The starting design was an 87-residue helical minibinder that laid its fourth helix across a surface of bacterial thioredoxin formed mostly by loops.

Target sequence: MASQDVLILDAKTFDLEITKKGGGPLLVDFWAEWCGPCRIMGPIVDKVAARFKGTARVGKVDVDENQALAARYAVVSIPTLLLFKDGQVVEHLVGTTTEENLVRLIEQHNS

Starting binder sequence: GMEAAIEAMEEEAEELEERGLSGEDLLREFVKYLREFWEENEELAEYVRERYGEGELAFELFQSNFQFFARTNKGSFKERVRAFFNQ

Computed backbone of the complex, before any changes:
Amino acid sequence: MASQDVLILDAKTFDLEITKKGGGPLLVDFWAEWCGPCRIMGPIVDKVAARFKGTARVGKVDVDENQALAARYAVVSIPTLLLFKDGQVVEHLVGTTTEENLVRLIEQHNS
Amino acid sequence: GMEAAIEAMEEEAEELEERGLSGEDLLREFVKYLREFWEENEELAEYVRERYGEGELAFELFQSNFQFFARTNKGSFKERVRAFFNQ
């Protein structure tokens, strides 16, 4: 079950979030239902969202419903996590990762 | 070598299509084949190891990336199989 702290993003809501001022870094998890390893990332992404509530944002993009958005950022495999700061990709992670690594990367870009 | 492995995977892709499989069913059956082939074929095993690492997680990342490619690229399924490995 996705946390209430995790944004469910499509092309429209993604554009709103990426241009929003004052929200801090935005971590985006590109996933699909058929992607086994993506299920490993779900609970991890939920924990990160809860931890950074108020200082960073976390969202998920279903690539089956958002192929153009995935293509826009050259996402060619999943899971892929992108960290955005000020509208720009500042971190690009392919495959699974740990909560500890995501926390470290977000803190590096959070101010 | 790896060309022979690609030809084998193309042959299976054709066989599944000839049995009438398409869409999600085709991908599901082909991924089952890929797991068996990965376990027994040294060339695919090395391909996966070099790009995705070791063990079950590596295979799962490999097959998920294959599915991503197959769902987002054009051409016959056989053509997409070859294109994935030649990219």

Binder residues L57, E60 and L61 gathered around target P37, while binder N65 rested on target S77. Binder Q67 and R71 leaned against target W34, and binder F68 sat in a largely hydrophobic patch made by target W34, V63, V75, V76, S77 and I78. All structures and changes in binding described here were predicted, not measured. Each round mutated the parent sequence, meaning the best design up to that point.

## Round 1: L61W+Q67M

Binder L61 touched target P37, and binder Q67 touched target W34. Benchmarked against the parent sequence, L61W+Q67M ranked lower for predicted binding and was dropped. No reliable binding geometry emerged. Tryptophan may have been too bulky, but the two mutations were not tested separately.

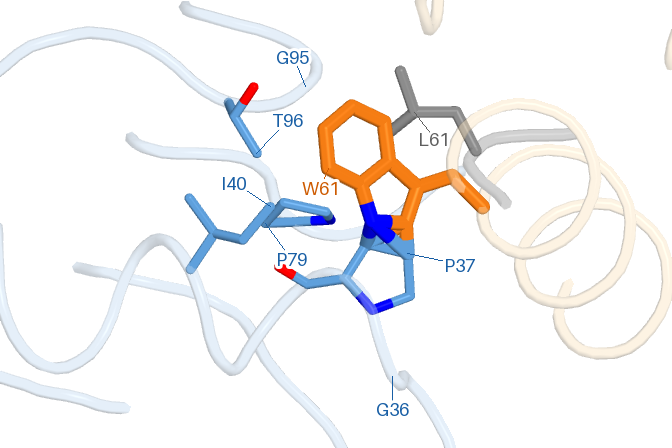
L61W near target P37, I40, P79 and T96, with the old side chain gray, the new one orange and target residues blue. The close-ups each come from a single predicted structure, whose polar contacts are dashed; a bond that most other predictions lack is treated as absent in the text.

## Round 2: S64F+R71L

Binder S64 grazed target W34 through P37 and I78, while binder R71 lay against target W34. S64F+R71L rendered the binder less potent in the prediction and was discarded. Its placement was uncertain, though a ring replacing a small serine could have crowded the interface.

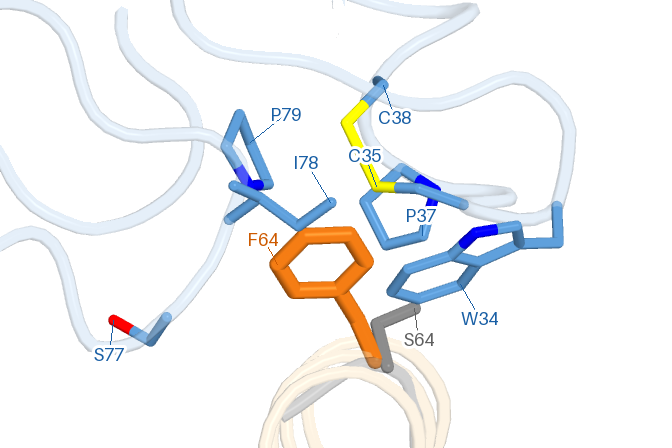
S64F overlaid on the earlier pose, near target W34, C35, P37 and I78.

## Round 3: F68R

Binder F68 occupied the target's hydrophobic patch. The modelled interface for F68R was worse than that of the parent sequence, which was retained. The variant had no dependable pose, plausibly because burying a charge among nonpolar side chains is costly.

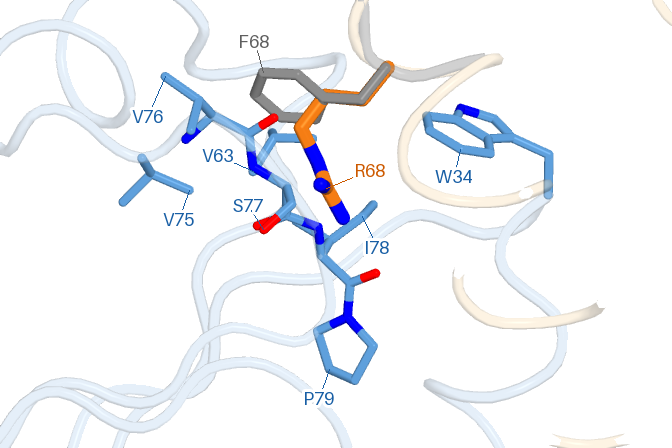
F68R overlaid on the earlier pose, among target W34, V63, V75 and I78.

## Round 4: L61Q

Binder L61 offered target P37 a purely nonpolar contact. The L61Q variant ranked far higher for predicted binding and became the parent sequence.

Glutamine kept that contact and added a hydrogen bond to the backbone of target I78. Binder S64 also settled against target C35 and hydrogen-bonded to the backbone of target G36. Loops often leave backbone groups without partners, and glutamine probably had the reach and polarity to satisfy one while still covering the proline.

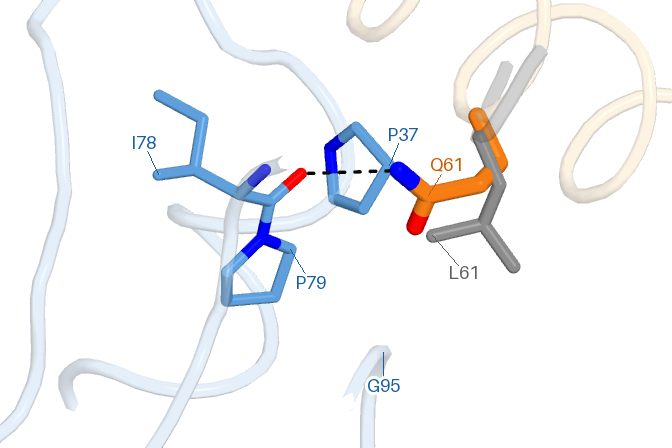
L61Q beside target P37, I78, P79 and G95.

## Round 5: F62A+F77L

Neither binder F62, in helix 4, nor binder F77, in helix 5, touched the target consistently. F62A+F77L was predicted to make the binder more potent and was carried forward. The new residues made no steady contact either, and binder S64 lost its two recent gains, so the contacts did not explain the improvement.

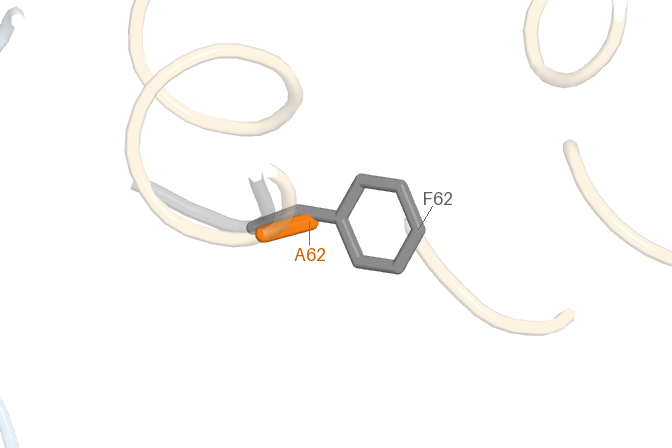
F62A, with no target residue close enough to draw.

## Round 6: Q61M+F68G

Binder Q61 engaged target P37 and the I78 backbone, while binder F68 filled the hydrophobic patch. The computed interface for Q61M+F68G was far worse than the parent's, and the pair was rejected. No convincing pose remained. Methionine lacks glutamine's amide and glycine has no side chain, so either loss could have been responsible.

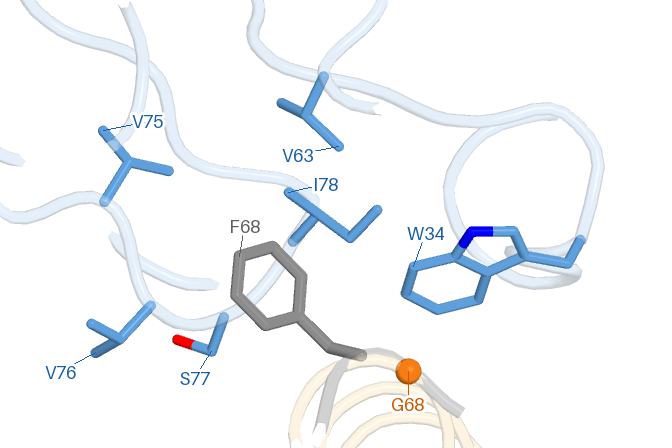
F68G among target W34, V63, V75 and I78.

## Round 7: R71I

In this parent, binder R71 lay on target W34 and formed a salt bridge with target D64. R71I ranked lower for predicted binding and was set aside. Isoleucine only brushed target W34, D64 and Q67, and binder F68 lost contact with target I78. The shorter, neutral residue apparently could replace neither arginine's reach nor its charge.

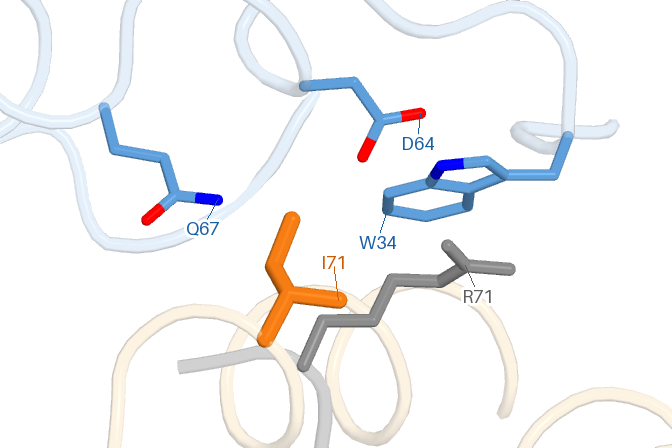
R71I near target W34, D64 and Q67.

## Round 8: E60V+N65H

Binder E60 rested on target P37, and binder N65 now only skimmed target S77. E60V+N65H left the binder far less potent in the model, so the parent stood. The variant could not be placed reliably. Valine's poor fit in helices or histidine's bulk may have contributed.

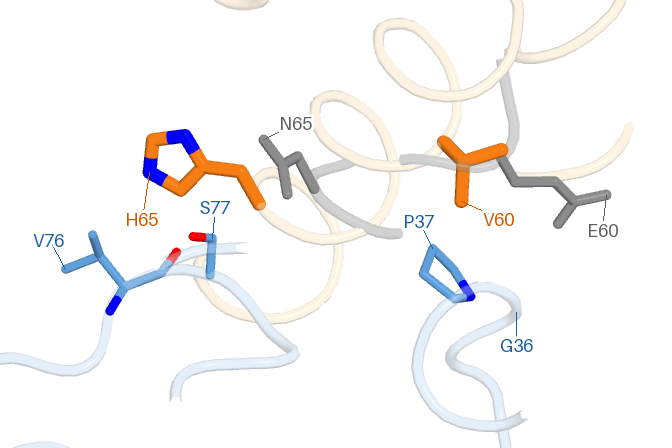
E60V+N65H near target G36, P37, V76 and S77.

## Round 9: Q61T

Binder Q61 covered target P37 and bonded to the target's I78 backbone. The predicted interface for Q61T was far worse than the parent's, and glutamine stayed. No trustworthy pose was found. Threonine is polar but probably too short to reach the same backbone partner.

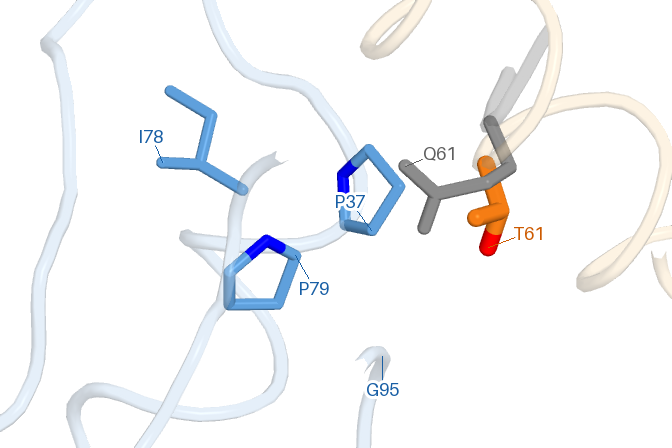
Q61T beside target P37, I78, P79 and G95.

## Round 10: E60S

Binder E60 leaned on target P37. Compared with the parent sequence, E60S ranked about equally for predicted binding and was not adopted. Serine maintained the contact, suggesting that it required neither a long side chain nor a negative charge.

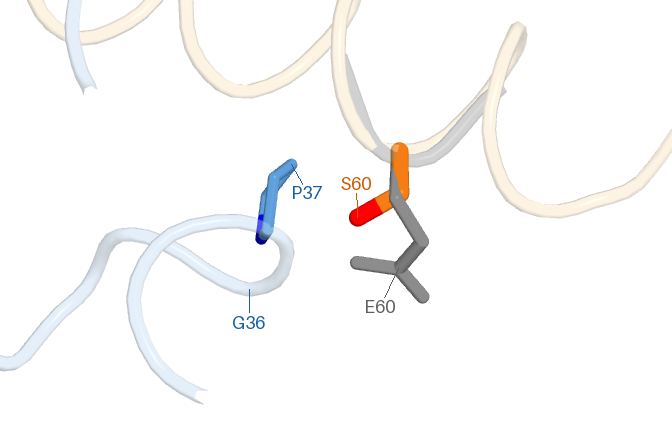
E60S beside target G36 and P37.

## Round 11: E11R+V31A

Binder E11, in helix 1, and V31, in helix 2, had no lasting target contacts. E11R+V31A raised the binder's expected potency and joined the parent sequence. Neither replacement engaged the target steadily, but binder Q67 gained a hydrogen bond to the backbone of target W34. The benefit may have been indirect and could not be assigned to either mutation.

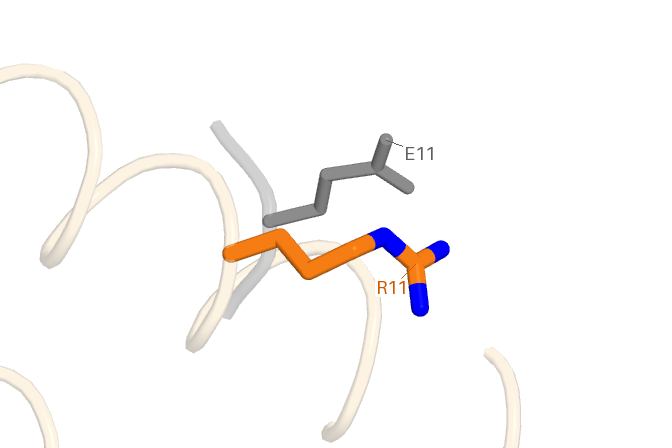
E11R, with no target residue near enough to show.

## Round 12: F68W

Binder F68 contacted target W34, V63 and V75 through I78. The modelled interface for F68W was far worse than the parent's, so phenylalanine remained. Tryptophan touched the same residues and even added a hydrogen bond to the backbone of target V76. Contacts alone therefore did not explain the result, although the larger ring may have strained the fit.

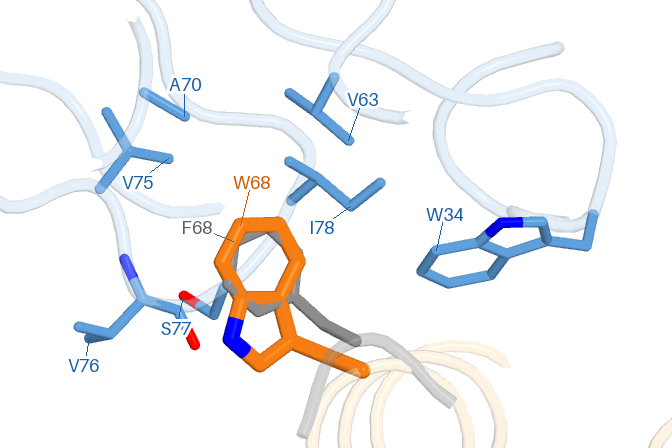
F68W among target W34, V63, V75, V76 and I78.

## Round 13: E60N+R71S

Binder E60 touched target P37, and binder R71 touched target W34. E60N+R71S ranked far below the parent for predicted binding and was dropped. Its orientation was unresolved. Since position 60 had tolerated serine while R71I had fared worse, losing arginine was the likelier cause.

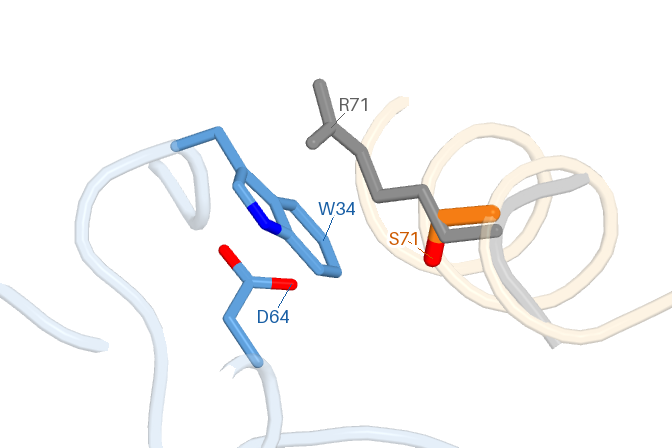
R71S overlaid on the earlier pose, near target W34 and D64.

## Round 14: E60D+N65D

Binder E60 sat against target P37, while binder N65 made only glancing contact with target S77 and I78. E60D+N65D rendered the binder more potent in the prediction and was kept.

Binder D60 preserved the proline contact, and binder D65 hydrogen-bonded to target S77. That bond may have outweighed the packing lost between binder L57 and target P37 and between binder F68 and target S77, though neither mutation was tested alone.

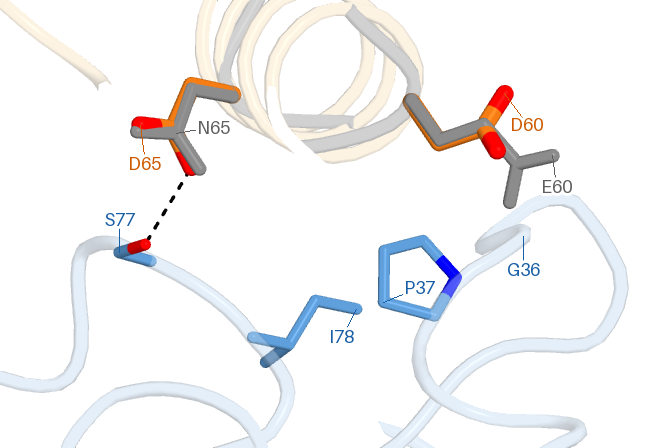
E60D+N65D near target G36, P37, S77 and I78.

## Round 15: Q61N+D65Y

Binder Q61 met target P37 and the I78 backbone, and binder D65 bonded to target S77. The computed interface for Q61N+D65Y was far worse than the parent's, and both mutations were discarded. No clear pose emerged. Shortening the amide and replacing a carboxylate with a large ring may have disrupted both hydrogen bonds.

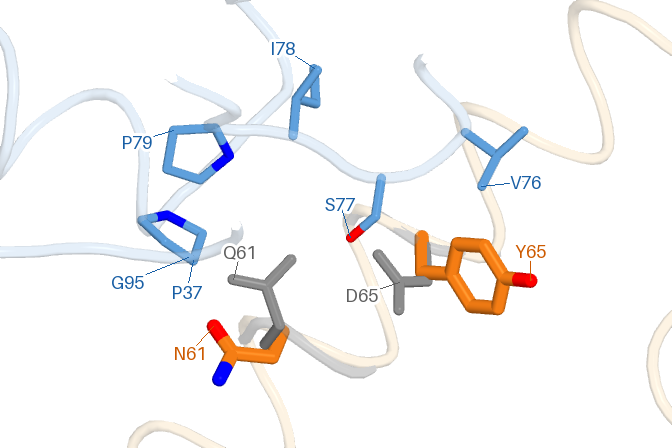
Q61N+D65Y overlaid on the earlier pose, near target P37, S77 and I78.

## Round 16: R71Y

Binder R71 lay on target W34 and paired with target D64. Benchmarked against the parent sequence, R71Y ranked far lower for predicted binding and was rejected. Tyrosine still touched the tryptophan but could not form the salt bridge, and binder Q67 lost its backbone hydrogen bond. Packing alone seemed insufficient here.

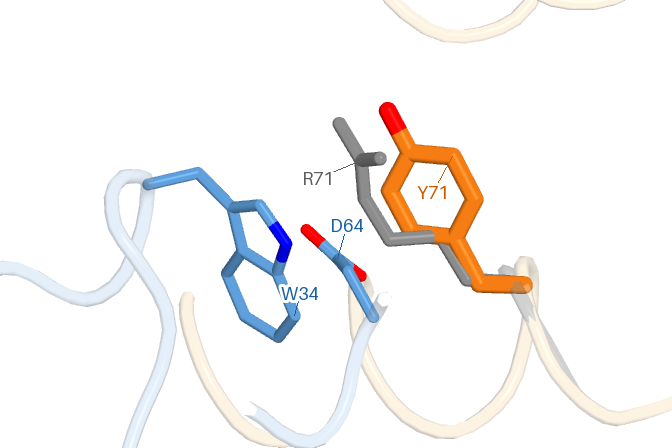
R71Y beside target W34 and D64.

## The final design

The best design came from round 14 and carried E11R+V31A+E60D+L61Q+F62A+N65D+F77L. It ranked far above the start for predicted binding, with a confidently modelled interface.

Final binder sequence: GMEAAIEAMEREAEELEERGLSGEDLLREFAKYLREFWEENEELAEYVRERYGEGELAFDQAQSDFQFFARTNKGSLKERVRAFFNQ

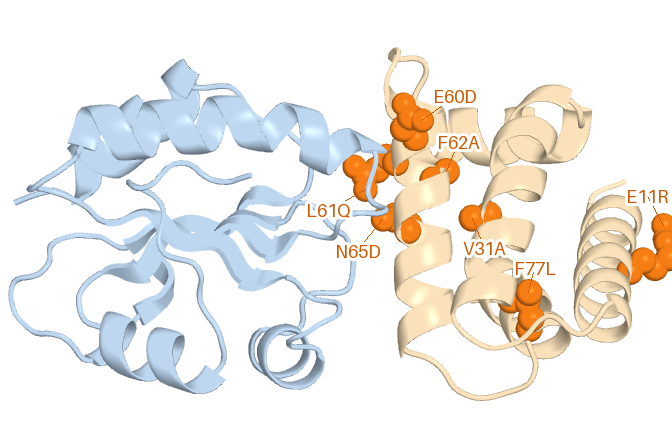
The final complex, with the target pale blue, the binder pale orange and side chains that differ from the start as orange spheres.

Against this target, the predictions favored a helix with a hydrophobic anchor flanked by well-placed polar groups. On the binder, that meant phenylalanine at 68 for the hydrophobic patch, glutamine at 61 to cover target P37 and reach the I78 backbone, and arginine at 71 to span target W34 and D64.

In supporting roles, binder S64 and Q67 hydrogen-bonded to the backbones of target I78 and W34, respectively, and binder L57 rested on target I40 and T96. Aspartates at binder positions 60 and 65 were favored as a pair, meeting target P37 and S77, although position 60 also tolerated serine.

The predictions disfavored a positive charge or a larger ring at binder position 68, a short side chain at 61, and neutral replacements at 71. Bulky rings at 61, 64 or 65 also appeared unfavorable, but were tried only alongside other mutations.